# Substitutions in a minibinder against a WH2 domain-containing protein

The target is a WH2 domain-containing protein from a Veillonellaceae bacterium.

Target sequence: MSKYDDLCAEYQQASARFNQYADYCYTFTDEFFTGLKEYLDCPDDTIKFYAPQDMLDIKQGCDLKKALLHSPDGYYSLCFSLTLKNSGEQDVVLAALRIKKASDYFLVKVGLSRKEFEISAKEDFIPAFDYIYDSIKNYYQRDGFIKSTSNPIGFAV

Starting minibinder: MSEAKEILLRHLSILFGGAEFSTDPEKVIRIADSVVKNADETIYLNVDNQDEIIEEMREALKELKKEVGQ

Predicted structure:
Amino acid sequence: MSKYDDLCAEYQQASARFNQYADYCYTFTDEFFTGLKEYLDCPDDTIKFYAPQDMLDIKQGCDLKKALLHSPDGYYSLCFSLTLKNSGEQDVVLAALRIKKASDYFLVKVGLSRKEFEISAKEDFIPAFDYIYDSIKNYYQRDGFIKSTSNPIGFAV
Amino acid sequence: MSEAKEILLRHLSILFGGAEFSTDPEKVIRIADSVVKNADETIYLNVDNQDEIIEEMREALKELKKEVGQ
Repeated sequence: MSKYDDLCAEYQQASARFNQYADYCYTFTDEFFTGLKEYLDCPDDTIKFYAPQDMLDIKQGCDLKKALLHSPDGYYSLCFSLTLKNSGEQDVVLAALRIKKASDYFLVKVGLSRKEFEISAKEDFIPAFDYIYDSIKNYYQRDGFIKSTSNPIGFAV
Repeated sequence: MSEAKEILLRHLSILFGGAEFSTDPEKVIRIADSVVKNADETIYLNVDNQDEIIEEMREALKELKKEVGQ
């Protein structure tokens, strides 16, 4: 039994722990978005996922497993979009999500918000869903809302 | 490291909630080009100044493309 074999064993054990961590984060994120879809009661094809570093086509999304990217700080990051329709027009609302497993709960961050949601049971999803819903609602309810893509002064073609 | 690439990376981080991006200029161009092309129909949640960010990205993208010969 060599020192080299001991190092390989440590690598193998660390890899197994990380794979289990990754599986926990994936399962949690899948449950989160299943819950969000039910909370919003939105059509099946209105939520899409993206890996931020590979977001080349906002219309095509990817599988949730491909959208989740691990960071050195222990967070998985992804982007998701919700498509909102108005007659023949649409807006794509894009948000970043960061998820980390702690010992007995998950931490969820939405965008650059400093607010973290601690989630250990299904009812704990609701405050995060309320935050997402309220954020989108507030965007459309603000005074002076102008559809930025229609006729922007001096900037767009 | 070019100023144009630094501007793009900083703005991408803001739009995507602090996500880290590759510093390879061709990858930065591809992602930034997609962001700019889709800007008219995209709302970045909780990003207060997205119109300003997108316009700055358009200018920086143009400069970075010149730098890499695109």

All structures here are computed, as is every judgment that a change strengthens, weakens or preserves binding; none is measured.

## E55G

What happens when E55, in the binder's third helix, becomes glycine?

Result: The modelled interaction is essentially unchanged. Neither residue makes a lasting contact with the target, which probably explains the tolerance. The starting sequence remains the working design.

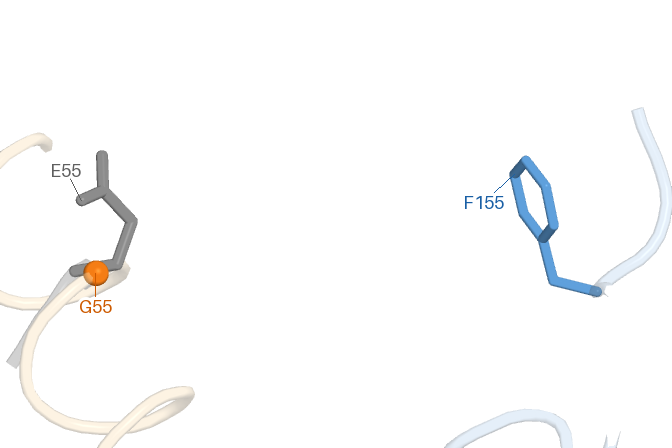
E55G near target F155, with the old side chain in gray, the new one in orange and target residues in blue. The close-ups each come from a single predicted structure, whose polar contacts are dashed; the description keeps to bonds found in a majority of the models.

## S34Y

How does tyrosine fare in place of S34 in the binder's second helix?

Result: The mutant comes out behind in the prediction and is dropped. Serine lies against target L56 and hydrogen-bonds to the backbone of M55 and L56. A bulky ring may not fit so close to this loop, but the mutant cannot be placed reliably enough to tell.

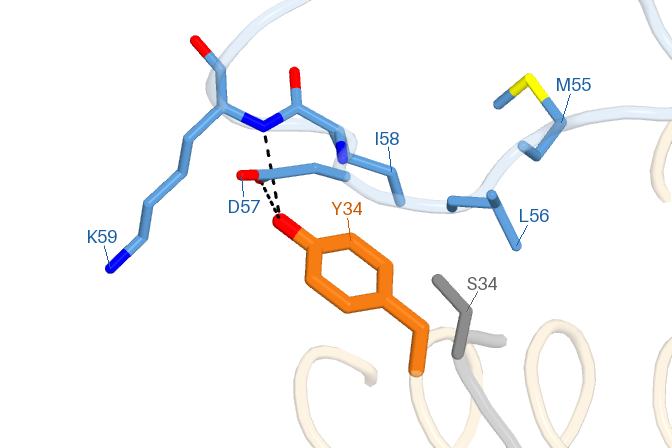
S34Y with target M55, L56, D57, I58 and K59.

## E20D and T42V

What follows from pairing E20D in a binder loop with T42V in its strand?

Result: The modelled interaction gets stronger, and both substitutions enter the working design. D20 keeps the backbone hydrogen bond to target Q53, and V42 still rests against target I58, while binder S34 loses its packing with L56. Replacing threonine's hydroxyl with a methyl may suit the nonpolar I58, but neither substitution is tested alone.

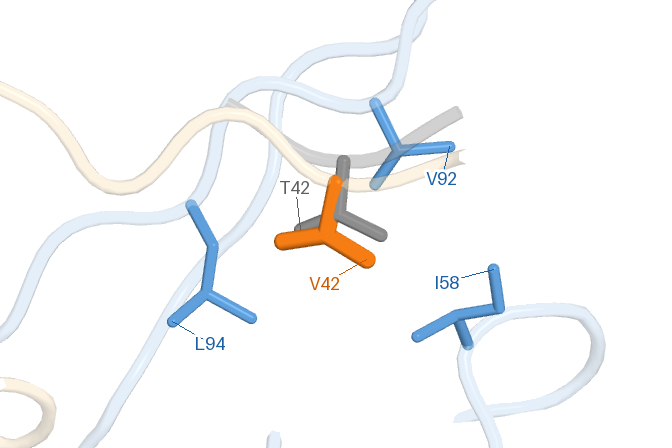
T42V with target I58, V92 and L94.

## G17E and E41H

What do G17E in a binder loop and E41H at the end of its second helix do together?

Result: They are predicted to destabilize the complex greatly and are not kept. Beforehand, G17 only grazes target A96, R98, G111 and L112, while E41 touches I58 and pairs its backbone with V92. The mutant's placement is too uncertain to show what goes missing.

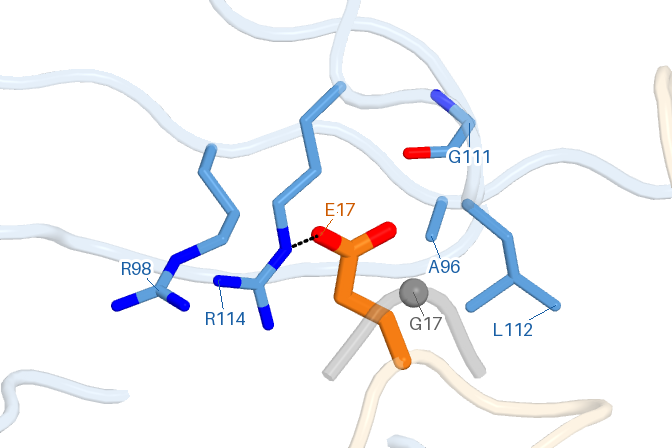
G17E with target A96, R98, G111, L112 and R114.

## G17E alone

What does G17E do without E41H?

Result: The modelled interaction gets weaker, so glycine stays. Glutamate fills the space beside target A96, G111 and L112, and binder S34 regains its packing with L56. However, the carboxylate finds no hydrogen bond, and partly burying an unpartnered charge may cost more than the packing returns.

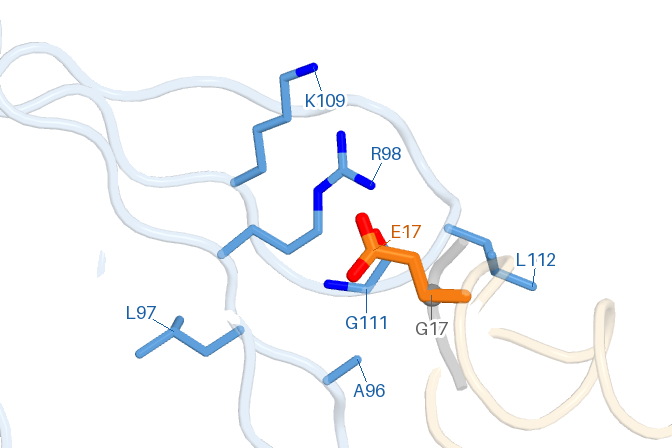
G17E with target A96, L97, R98, K109, G111 and L112.

## I31Y and I43M

How does the binder respond to I31Y in its second helix plus I43M in its strand?

Result: This mutant falls far behind in the prediction and is set aside. Y31 adds a hydrogen bond to its existing neighbor, target Q53, and binder V42 picks up L94. M43 keeps the backbone pairing with target V92 and L94 and the packing with V93 and Y139, but loses D91. Methionine may support the strand less well than a branched isoleucine, though either substitution could be responsible.

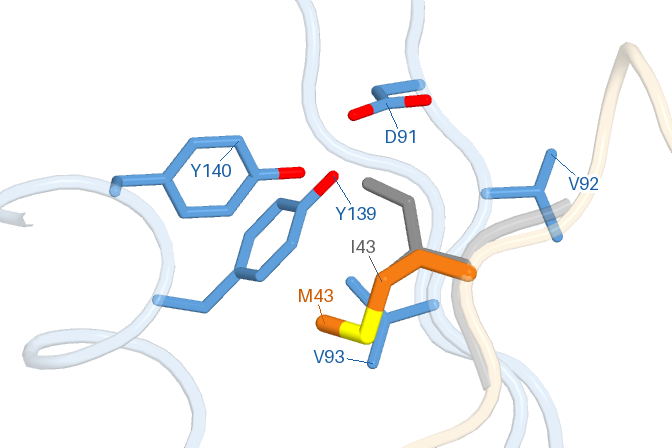
I43M with target D91, V92, V93, Y139 and Y140.

## N46F

What if N46, in the loop after the binder's strand, becomes phenylalanine?

Result: N46F is predicted to stabilize the complex and joins the working design. Asparagine hydrogen-bonds to target Y131 and S135. Phenylalanine gives up those bonds and nestles among A95, V110, G111, R114, Y131, I132 and S135, with a backbone hydrogen bond to R114. Binder G17 also gains a backbone hydrogen bond to target R98, and binder D48 a salt bridge with R114. The ring probably helps by filling a largely nonpolar pocket.

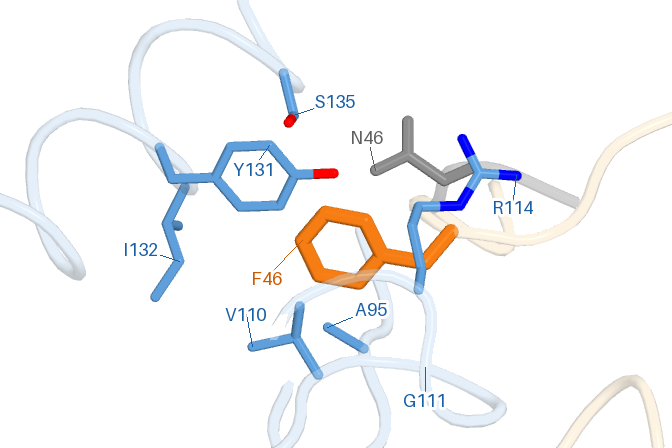
N46F with target A95, V110, G111, R114, Y131, I132 and S135.

## F16Y and D20F

What is the effect of F16Y in the binder's first helix together with D20F in the following loop?

Result: The pair comes out behind in the prediction and is discarded. Y16 still meets target P52, M55 and C79 but loses L94, and F20 leans on Q53 without the earlier backbone hydrogen bond. Binder K27 gains a bond to the Q53 backbone, while G17, F21 and S34 lose contacts. A hydroxyl may be unwelcome in the nonpolar site around binder position 16, but its effect cannot be separated from D20F.

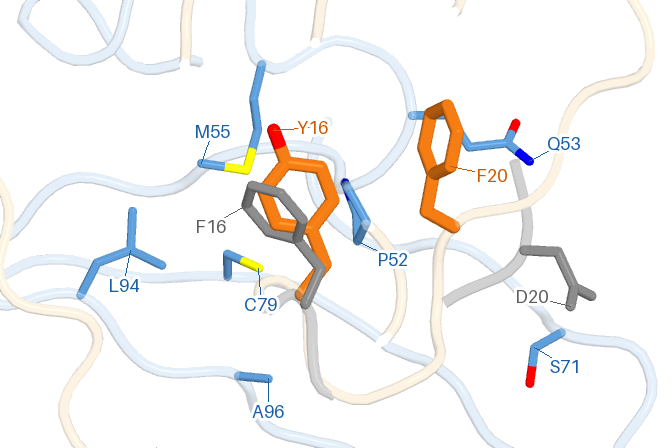
F16Y and D20F with target P52, Q53, M55, S71, C79, L94 and A96.

## V47W

What does tryptophan do at binder loop position V47?

Result: The modelled interaction gets much weaker, and valine is retained. V47 only brushes target R114, and W47 finds no consistent partner. Binder I14, N38 and V42 gain contacts, but F16 loses target M55 and L94, and A19 loses P52. The large ring may shift the binder and loosen the hold of F16.

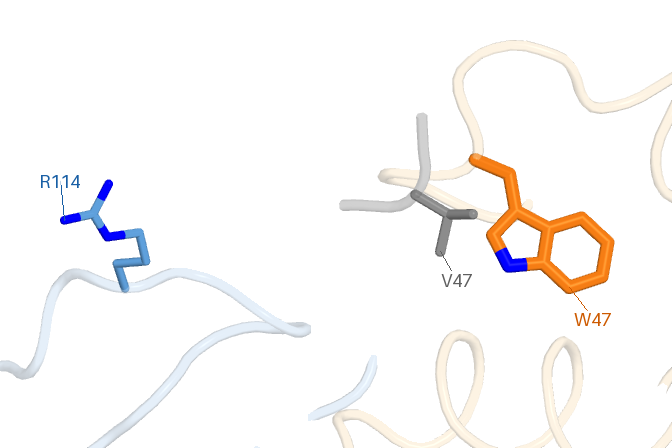
V47W with target R114.

## E41P and Q50R

How does E41P, just before the binder's strand, fare alongside Q50R in its third helix?

Result: A large destabilization of the complex is predicted, so neither is kept. P41 preserves a backbone hydrogen bond with target V92 but loses glutamate's packing there and its bond to Q90. Binder position 50 has no lasting target contact either way, yet the salt bridge from binder D48 to target R114 disappears. Proline may strain the entry to the strand, though Q50R could also contribute.

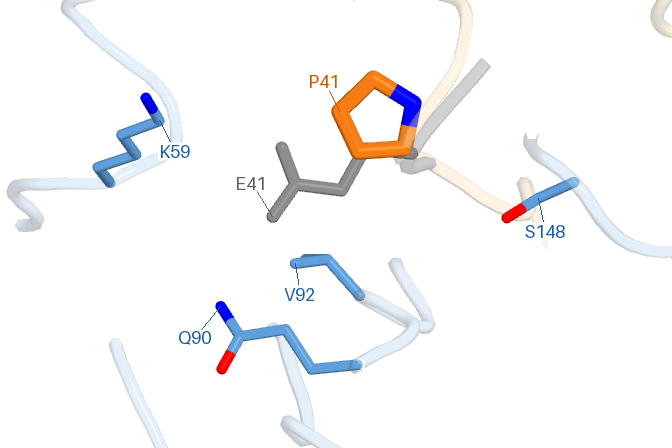
E41P with target K59, Q90, V92 and S148.

## G17E with F46 present

What does G17E do in a binder that carries N46F?

Result: The mutant comes out ahead in the prediction and becomes the working design. Glycine's backbone bond to target R98 is gone, but glutamate lies against A96, G111 and L112 and now hydrogen-bonds to the backbone of A96 and L112. Binder S34 loses its bond to M55, and binder L45 its contact with A95.

Only N46F distinguishes this mutant from the earlier single G17E mutant. F46 also touches target G111, so it may settle the binder where the carboxylate can find partners.

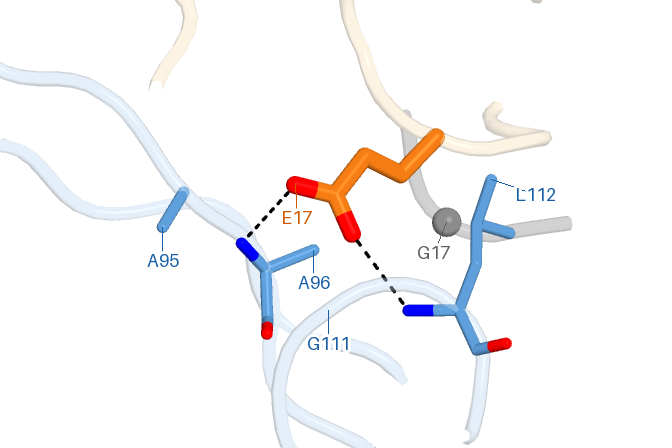
G17E with target A95, A96, G111 and L112.

## E17K

What happens when the charge at binder position 17 is reversed?

Result: With lysine the modelled interaction becomes far weaker, so E17 stays. K17 still touches target L112 but loses both the backbone bonds and the packing with A96 and G111. It also brings a positive charge near target R98, a likely repulsion. Binder L45 regains A95, evidently too little to compensate.

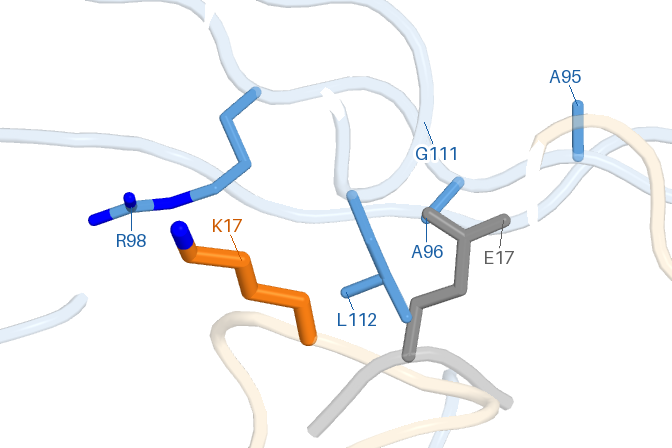
E17K with target A95, A96, R98, G111 and L112.

## F16W

How does a larger ring fare at F16 in the binder's first helix?

Result: Tryptophan is predicted to destabilize the complex sharply and is not adopted. It keeps target C79 and L94 and reaches Y50, but loses M55 and I58, while binder E17 loses its bond to the A96 backbone. As with tyrosine, a ring larger and more polar than phenylalanine seems a poor match here.

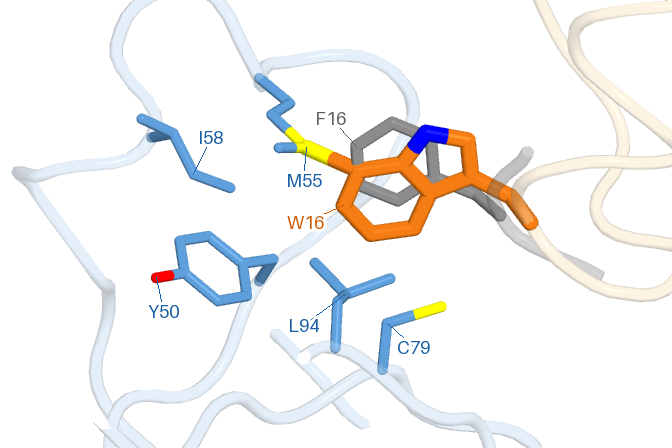
F16W with target Y50, M55, I58, C79 and L94.

## L15F

What comes of replacing the neighboring binder residue, L15, with phenylalanine?

Result: The mutant lands far behind in the prediction, and leucine remains. L15 just skims target L94, and F15 just skims A96. Binder E17 and S34 gain contacts, but F16 loses L94, E17 loses its bond to A96, and E41 loses its backbone pairing with V92. The harm appears indirect, perhaps from extra bulk displacing the helix.

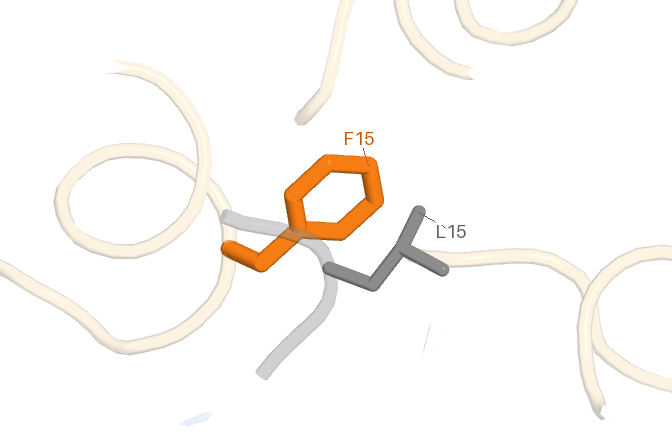
L15F, with no target residue near enough to be drawn.

## E17L and D51S

What does the binder's loop substitution E17L do together with D51S in its third helix?

Result: The modelled interaction weakens greatly, and the working design stands. Leucine sits against target A96, R98, G111 and L112 but cannot make glutamate's hydrogen bonds. Binder L45 regains A95, and position 51 has no lasting target contact before or after. The missing bonds are a plausible cause, although an effect of D51S cannot be excluded.

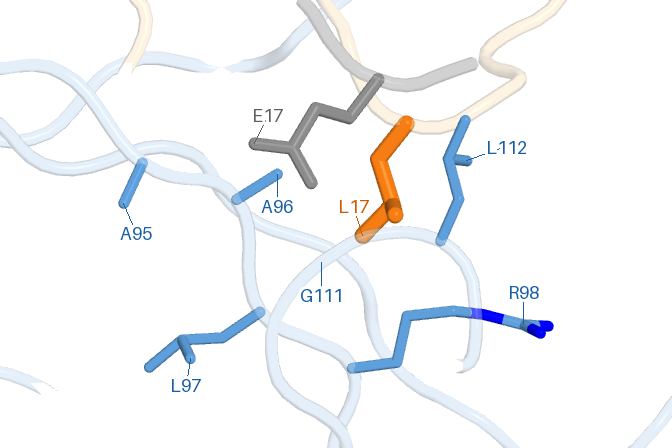
E17L with target A95, A96, L97, R98, G111 and L112.

## S22H

How does histidine fare at binder loop position S22?

Result: S22H is predicted to destabilize the complex and is not carried forward. Serine lightly touches target P52 and Q53, histidine only Q53, and binder K27 gains a hydrogen bond to the Q53 backbone. These small changes do not explain the outcome.

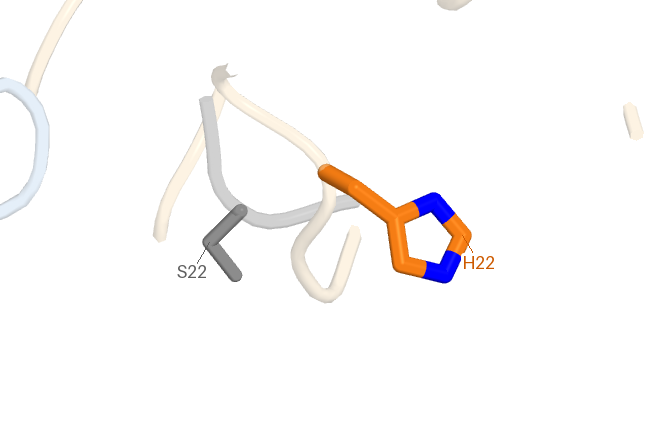
S22H, with the old binder overlaid on the new pose and no target residue near enough to be drawn.

## What this target wants from a binder

The best design carries G17E, E20D, T42V and N46F. It comes out far ahead of the start in the prediction, with a confidently modelled interface.

Final sequence: MSEAKEILLRHLSILFEGADFSTDPEKVIRIADSVVKNADEVIYLFVDNQDEIIEEMREALKELKKEVGQ

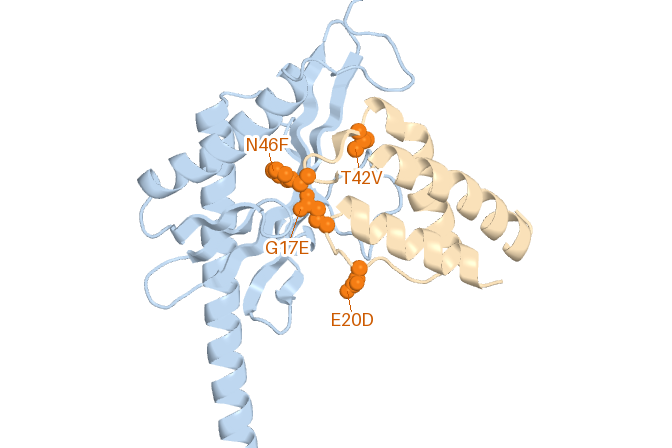
The final complex, with the target in pale blue, the binder in pale orange and side chains that differ from the start as orange spheres.

The predictions favor a binder whose residues 41 to 45 pair their backbone with the target strand at V92 and L94. Nonpolar side chains line this stretch: V42 against target I58, I43 against V93, Y139 and Y140, and L45 against V93, S135 and I136. Binder E41 adds a hydrogen bond to target Q90.

Phenylalanine is favored at two binder positions: 16, among target M55, I58, C79 and L94, and 46, among A95, V110, G111, Y131 and S135. With F46 in place, position 17 favors glutamate, which bonds to the backbone of target A96 and L112. Binder A19, F21, I31, S34 and N38 cover the target loop from P52 to K59, with serine preferred over tyrosine at 34.

The predictions argue against a positive charge at binder position 17, tryptophan at 16, and added bulk at 15, 22 or 47, where the original side chains hardly reach the target. Replacing E41 or I43 also looks risky, though those substitutions are seen only in pairs.